Mutations of a minibinder modelled against a bacterial rhodanese-like domain-containing protein

Target sequence: MVIRKFSEKDSRTDSPASRLPQTKMNPYGAPEITATEAADLIAEGALLLMDVREDDEMDGARLMAPTTVHVALSRLSTDQESALGPEFRNKETRIAVISDHGVRSAQVTMWLRRKGWRHTVNVRGGYQAWQREVKGRVDSH

Starting binder sequence (66 residues): NSEELKMTEEQQKALQDMLKEMRESLTKQAKRGSPESVLKLFNLYIEILKEYLEYARKEQEAAEAQ

This is the structural model for those sequences.
């Protein structure tokens, strides 16, 4: 009898897990990282930032980070996975989800993980935390 | 009689936050969209709430086991 568990030990997935910081579960049941951790990983090209705020929240409040993709929650509800562009085609894509305060994005994080994007995390405190923790770091001209 | 543990205050607050977001989002969608679009948003929130409640139940099981 062949026991698949022995041949499927987690060591075969250690590369993806070793590239994310230790995450903490937030009160909504989503793994999350700080805005500072997310910004560092995004700058290294290790994370895709997914902003789920609605269009009218973006006026004057856009994130100044590379590799940011905007997918409003209302669009996601309407089009489901079809709202996701080609940057999401690989389910091994590492995604940080951001909303204004980190509540909506925690919900989307769990939805994406259920759909197969297992490396998805929430940005703790959302855009508001990003502005406090990260903005000063990108003001160099 | 209940052997089932009640939700903690933190779990209650998390649920309340999620319900508030759901109510606000559905209300806004109803002002700008079709009944079908509201139903689609409602269904997304139901999926999320089910996932959260299952997470909360599993946390209680882990706490009972130690």
């Amino acid at each position: 009898m062949v026991i698949r568990k022995f041949s499927e030990k987690d060591s075969r997935t250690d590369s993806p897990a070793s590239r994310l910081p230790q995450t903490k579960m937030n009160p909504y049941g989503a793994p999350e990282i700080t805005a500072t951790e997310a910004a560092d990983l995004i700058a290294e090209g290790a994370l895709l930032l997914m902003d789920v705020r609605e269009d009218d929240e973006m006026d004057g409040a856009r994130l100044m980070a590379p590799t940011t993709v905007h997918v409003a929650l209302s669009r996601l509800s309407t089009d489901q996975e079809s709202a996701l562009g080609p940057e999401f085609r690989n389910k091994e894509t590492r995604i940080a989800v951001i909303s204004d305060h980190g509540v909506r994005s925690a919900q989307v994080t769990m939805w994406l993980r259920r759909k197969g994007w297992r490396h998805t995390v929430n940005v703790r405190g959302g855009y508001q935390a990003w502005q406090r923790e990260v903005k000063g770091r990108v003001d160099s001209h | 009689n209940s052997e089932e543990l009640k939700m903690t205050e933190e779990q209650q607050k998390a649920l309340q936050d999620m319900l508030k977001e759901m109510r606000e989002s559905l209300t806004k969608q109803a002002k700008r969209g079709s009944p079908e679009s509201v139903l689609k948003l409602f269904n997304l929130y139901i999926e999320i709430l089910k996932e959260y409640l299952e997470y909360a139940r599993k946390e209680q099981e882990a706490a009972e086991a130690q």

The site on the target included Pro27, Tyr28 and Gly29, the acidic Glu54, Asp56 and Glu57, and helical stretches spanning Leu73 to Thr78 and Val103 to Lys115. The binder's first helix lay against target Pro27, Tyr28, Val103, Arg104 and Gln107, while its second ran past target Ser77, Trp111 and Arg114 toward Tyr28.

All structures and outcomes were computed from predicted interfaces, not measured. Each mutant was built from and compared with the best design so far, termed the reference. Mutated positions always belong to the binder.

Mutant 1 combined glutamate 10 to alanine, lysine 40 to alanine, tyrosine 45 to phenylalanine and tyrosine 52 to phenylalanine. Predicted binding was stronger, and it became the reference. Ala10 settled against target Pro27, and Phe45 against target Leu73 and Gln107, all previously only grazed. Ala40 largely released target Thr78, while Phe52 retained target Tyr28. Shedding polar groups may have eased packing, although the individual contributions were not separated here.

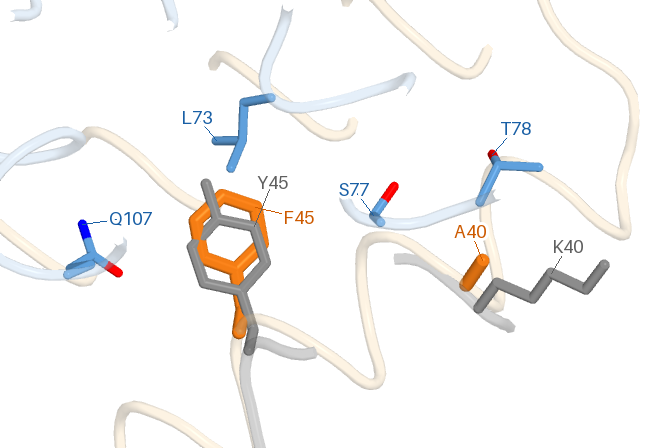
Tyrosine 45 to phenylalanine and lysine 40 to alanine near target Leu73, Ser77, Thr78 and Gln107, with old side chains gray, new ones orange and target residues blue. In every panel, a dashed line is a polar contact in that particular model; some don't hold up in repeat predictions, and the text doesn't count them.

Mutant 2 carried methionine 18 to glutamate, leucine 41 to alanine, leucine 44 to phenylalanine and glutamate 51 to lysine. It was predicted to reduce affinity greatly, and could not be placed reliably on the target. In the reference, Met18 touched target Tyr28 and Gln107, the leucines covered target Leu73, Ser77 and Trp111, and Glu51 paired with target Arg114. Burying a carboxylate, shortening a leucine or setting lysine beside arginine could each have been costly.

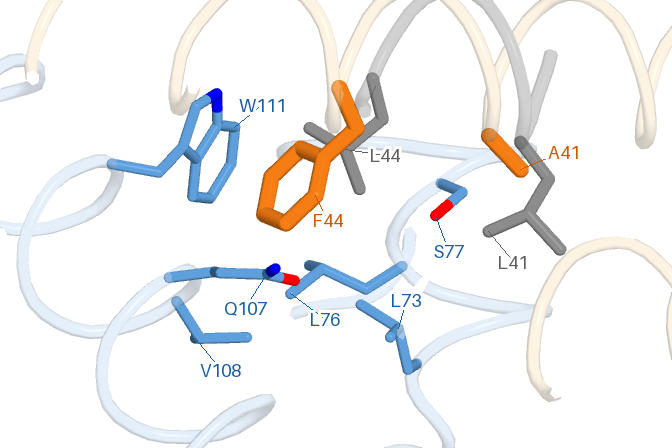
Leucine 44 to phenylalanine and leucine 41 to alanine near target Leu73, Ser77 and Trp111.

In simulations, mutant 3, phenylalanine 45 to tyrosine, was predicted to bind less favorably than the reference. Phe45 had rested on target Leu73 and Gln107, but restoring the hydroxyl left the binding mode uncertain. A hydroxyl is costly to bury without a hydrogen-bond partner, which may explain the result and suggested that this position had contributed to mutant 1.

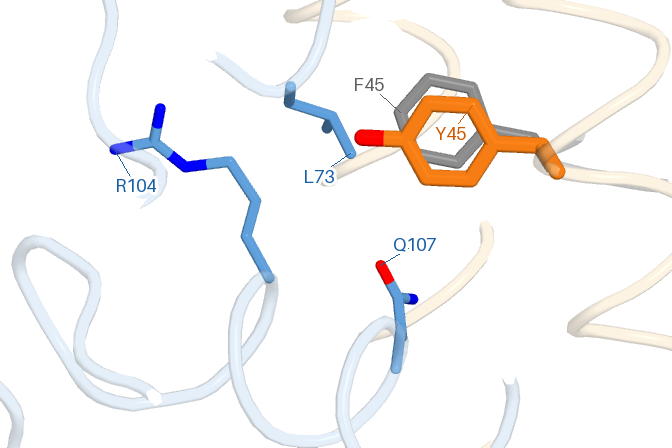
Phenylalanine 45 to tyrosine beside target Leu73, Arg104 and Gln107.

According to the model, mutant 4, glutamate 47 to methionine, probably lowered affinity. Glu47 had formed a hydrogen bond with target Trp111, whereas methionine simply lay against it. The indole NH of tryptophan is a donor, and nonpolar contact apparently did not make up for losing a good acceptor.

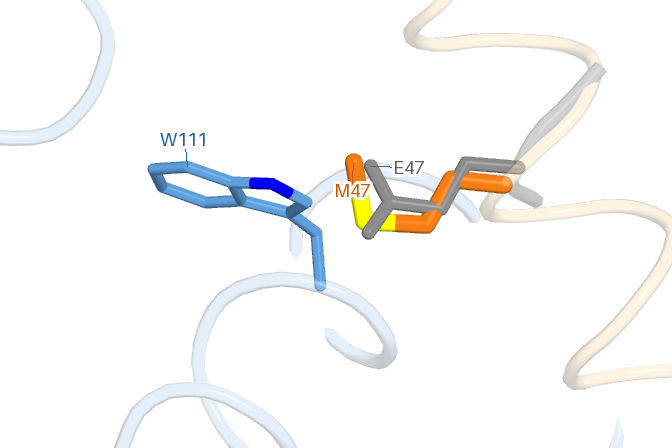
Glutamate 47 to methionine beside target Trp111.

Predicted binding of mutant 5, phenylalanine 52 to lysine, was much weaker. Phe52 had packed against target Tyr28, and with lysine no dependable complex emerged. A flexible, charged chain was presumably a poor substitute for a flat ring against this aromatic surface.

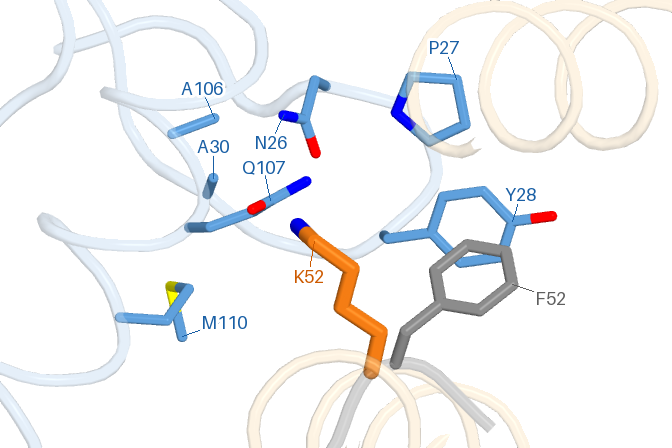
Phenylalanine 52 to lysine near target Pro27, Tyr28, Gln107 and Met110.

Mutant 6, glutamate 21 to lysine with tyrosine 55 to methionine, was predicted to reduce affinity sharply. Its placement was uncertain. Glu21 had touched target Val103 and formed a salt bridge with target Arg104, while Tyr55 had covered target Tyr28 and Gly29. Charge repulsion, loss of the ring, or both could have been responsible.

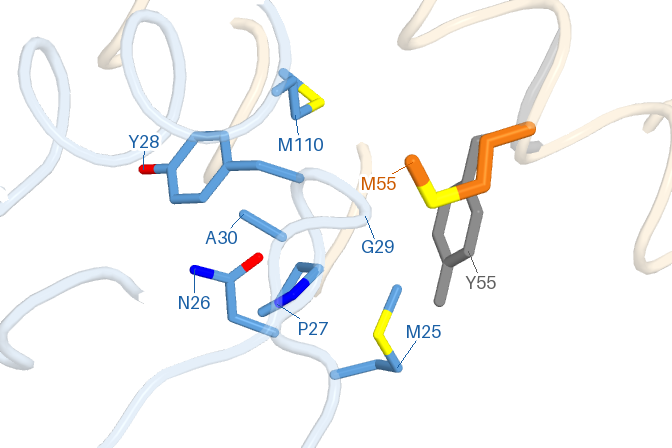
Tyrosine 55 to methionine near target Tyr28 and Gly29, with the mutant superimposed on the reference pose.

The simulated complex of mutant 7, isoleucine 48 to asparagine, was less favorable than that of the reference. Ile48 had lain against target Gln107, and the mutant yielded no trustworthy pose. Asparagine offers little nonpolar surface and is a poor helix former, either of which might have mattered.

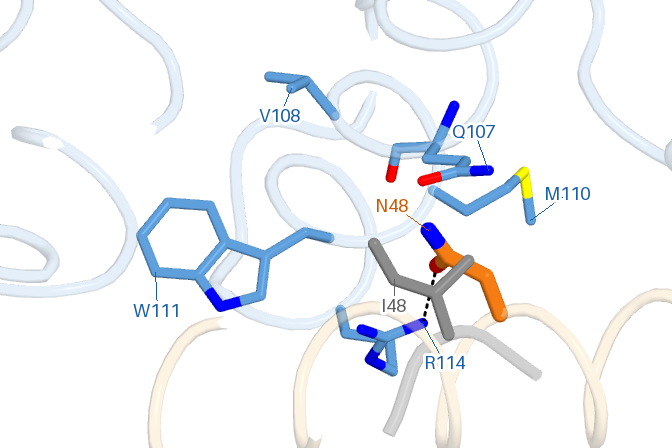
Isoleucine 48 to asparagine near target Gln107, Met110 and Trp111.

Per the model, mutant 8, leucine 44 to phenylalanine, probably raised affinity, and it became the reference. The ring kept leucine's contacts with target Ser77 and Trp111 and extended to target Leu73 and Val108, apparently filling a hydrophobic recess more completely. Binder Glu47 also gained a salt bridge with target Arg114. The same mutation had been present in mutant 2, whose loss therefore probably arose from the accompanying changes.

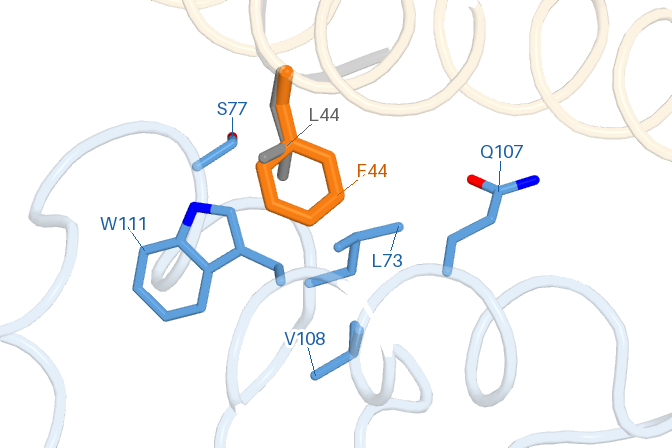
Leucine 44 to phenylalanine among target Leu73, Ser77, Val108 and Trp111.

Mutant 9 paired lysine 28 to arginine with isoleucine 48 to leucine. Computed binding was stronger, and both mutations were carried forward. Arg28 preserved the salt bridge to target Asp56 and added packing against target Glu54, Asp56 and Glu57, despite approaching the like-charged target Arg104. Its broad guanidinium group plausibly suited this acidic cluster. Leu48 touched target Gln107 and Trp111 as isoleucine had, while binder Phe45 lost contact with Gln107. Neither mutation was tested alone.

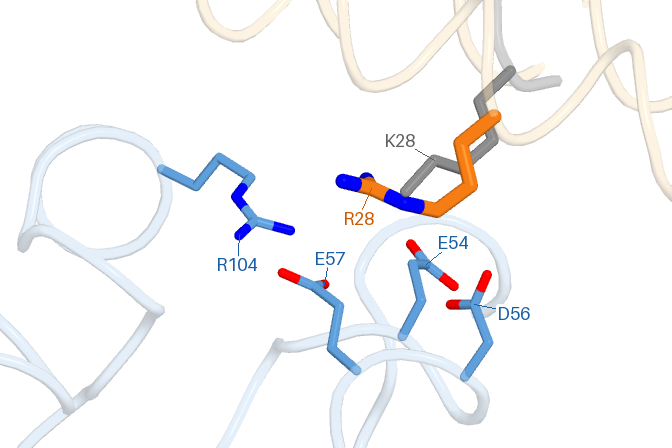
Lysine 28 to arginine near target Glu54, Asp56, Glu57 and Arg104.

Mutant 10, aspartate 17 to leucine with leucine 48 to tyrosine, was predicted to reduce affinity. Leu17, like aspartate, touched target Val103. Tyr48 kept target Gln107, reached target Tyr28 and Ala106, and hydrogen bonded to the backbone of Val103, but left target Trp111. Binder Met18 lost Gln107, while binder Phe44 gained it. The larger ring may have disturbed neighboring packing, though Leu17 could also have contributed.

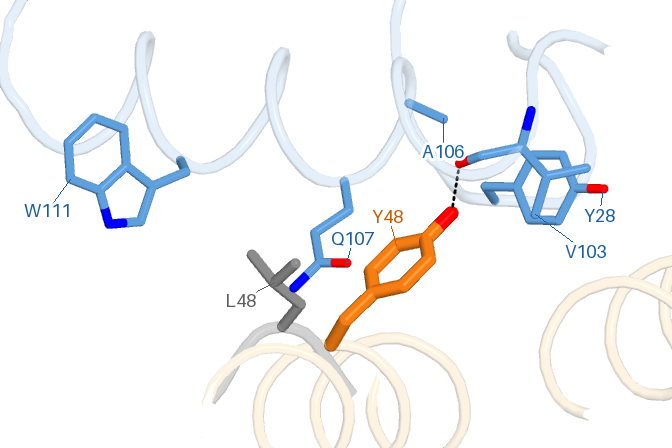
Leucine 48 to tyrosine among target Tyr28, Val103, Ala106, Gln107 and Trp111.

In simulations, mutant 11, methionine 18 to alanine with leucine 41 to arginine, showed less favorable predicted binding than the reference. Ala18 retained target Tyr28 but no longer reached target Gln107. Arg41 kept target Ser77 and exchanged target Leu73 for Ser74. Binder Arg28 also lost its salt bridge to target Asp56, so the cost may have reflected both reduced nonpolar packing and this indirect change.

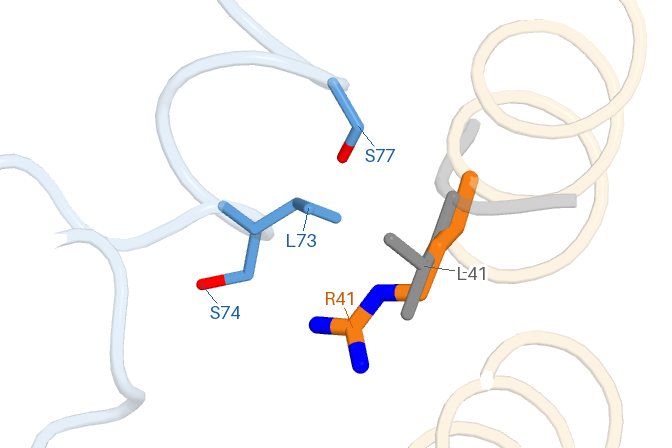
Leucine 41 to arginine beside target Leu73, Ser74 and Ser77.

Mutant 12 combined alanine 10 to glutamate, arginine 28 to lysine, phenylalanine 44 to leucine and phenylalanine 45 to tyrosine. The model indicated that these reversions probably lowered affinity substantially. Glu10 and Tyr45 still touched target Pro27 and Leu73, respectively. However, Lys28 made no stable contact, and Leu44 lacked the ring's contacts with target Leu76 and Trp111. The result agreed with mutants 3 and 8 but could not be assigned to one position.

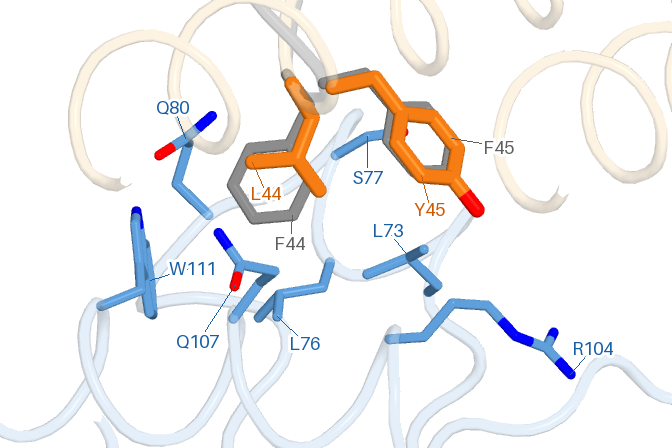
Phenylalanine 44 to leucine and phenylalanine 45 to tyrosine near target Leu73, Leu76, Ser77 and Trp111.

Predicted binding of mutant 13, methionine 18 to tyrosine, was about the same, and the reference was retained. Tyr18 kept target Gln107 but lost target Tyr28. Elsewhere, binder Ala14 gained a backbone hydrogen bond with Tyr28, binder Tyr55 reached target Pro27, and binder Asp17 left target Val103. These gains and losses may have roughly cancelled.

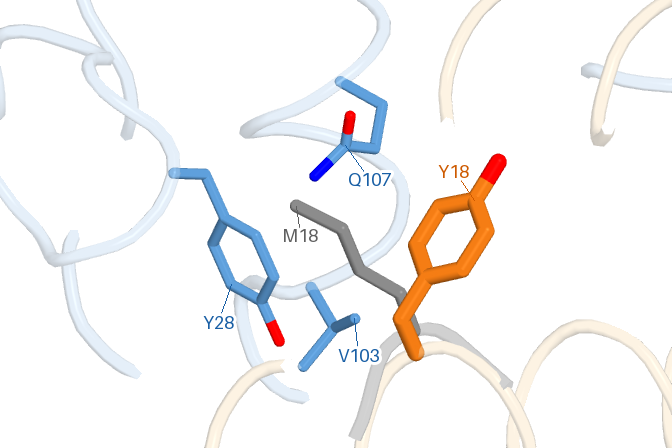
Methionine 18 to tyrosine near target Tyr28, Val103 and Gln107.

Mutant 14, phenylalanine 44 to lysine, was predicted to reduce affinity markedly. Lysine kept target Ser77 and gained a backbone hydrogen bond with target Gln107, but gave up target Leu73, Leu76 and Trp111. Binder Leu48 lost Trp111 too. Together with mutant 8, this suggested that the recess favored a bulky nonpolar occupant, for which a hydrogen bond was little compensation.

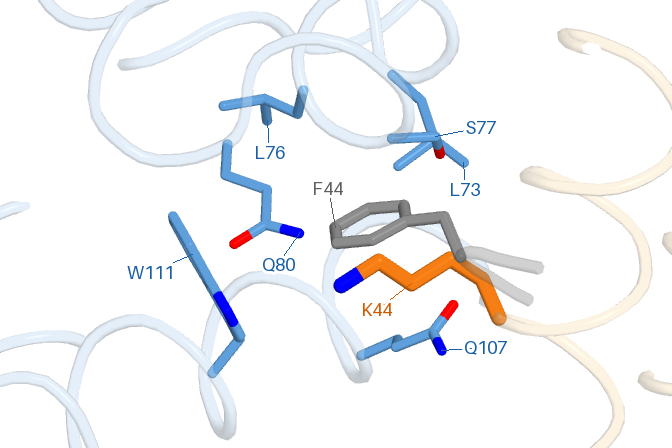
Phenylalanine 44 to lysine among target Leu73, Leu76, Ser77, Gln107 and Trp111.

The simulated complex of mutant 15, arginine 28 to lysine with leucine 41 to phenylalanine, was far less favorable. Lys28 only brushed target Asp56 and Glu57, and the salt bridge disappeared. Phe41 kept target Leu73 and Ser77 and added Ser74. Lysine had formed that bridge before mutant 9, so the bulkier Phe41 might have shifted the binder, and the two effects could not be separated.

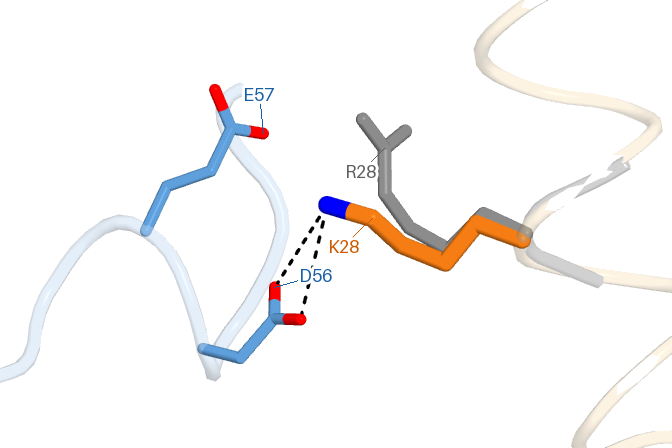
Arginine 28 to lysine near target Asp56 and Glu57, with the reference binder superimposed on the mutant pose.

According to the model, mutant 16, glutamate 51 to isoleucine, probably boosted affinity, and it became the reference. Ile51 gave up the salt bridge with target Arg114 but still packed against that residue and also reached target Trp111. Meanwhile, the binder's own Glu54 formed a salt bridge with Arg114. The design thus appeared to gain nonpolar contact while a nearby acid took over the charge pairing.

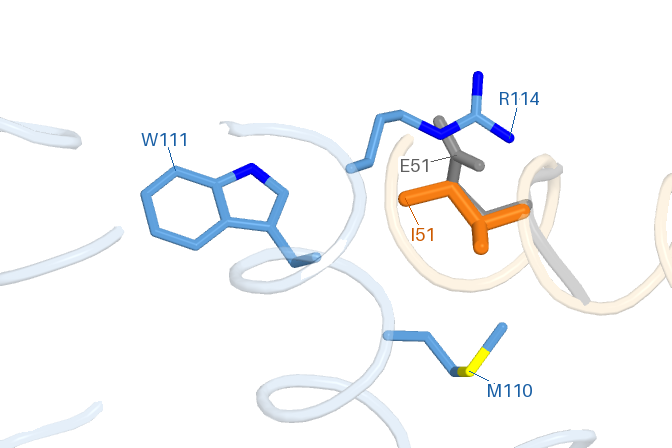
Glutamate 51 to isoleucine near target Met110, Trp111 and Arg114.

Mutant 16 was the best design overall, with a confidently modelled interface and far stronger predicted binding than the starting binder. It retained the mutations of mutants 1, 8, 9 and 16.

Final binder sequence: NSEELKMTEAQQKALQDMLKEMRESLTRQAKRGSPESVLALFNFFIELLKIFLEYARKEQEAAEAQ

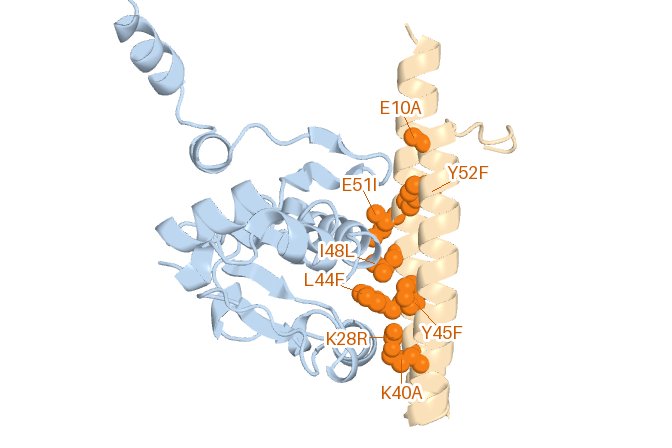
The whole final complex, with the target pale blue, the binder pale orange and side chains differing from the start shown as orange spheres.

Overall, the predictions favored a nonpolar face on the binder's second helix. Phe44 filled the space between target Leu73, Leu76 and Trp111, Phe45 and Leu41 covered Leu73, and Leu48 and Ile51 lay on Trp111. Target Tyr28 was met by binder Phe52, Tyr55 and Met18, the last replaceable by tyrosine, and target Pro27 by binder Ala10 and Ala14.

Around this core, the favored designs matched the target's polar groups, with an acceptor at binder position 47 for Trp111, glutamates at binder positions 21 and 54 for Arg104 and Arg114, and arginine at binder position 28 for the acidic cluster around Asp56. Support for positions 10, 21, 28, 41 and 55 came only from combined mutants. The clearest changes to avoid were lysine at 44 or 52, asparagine at 48, a hydroxyl on the ring at 45 and methionine at 47. Extra contacts or an added hydrogen bond did not reliably improve predicted binding, particularly when packing against target Trp111 was lost.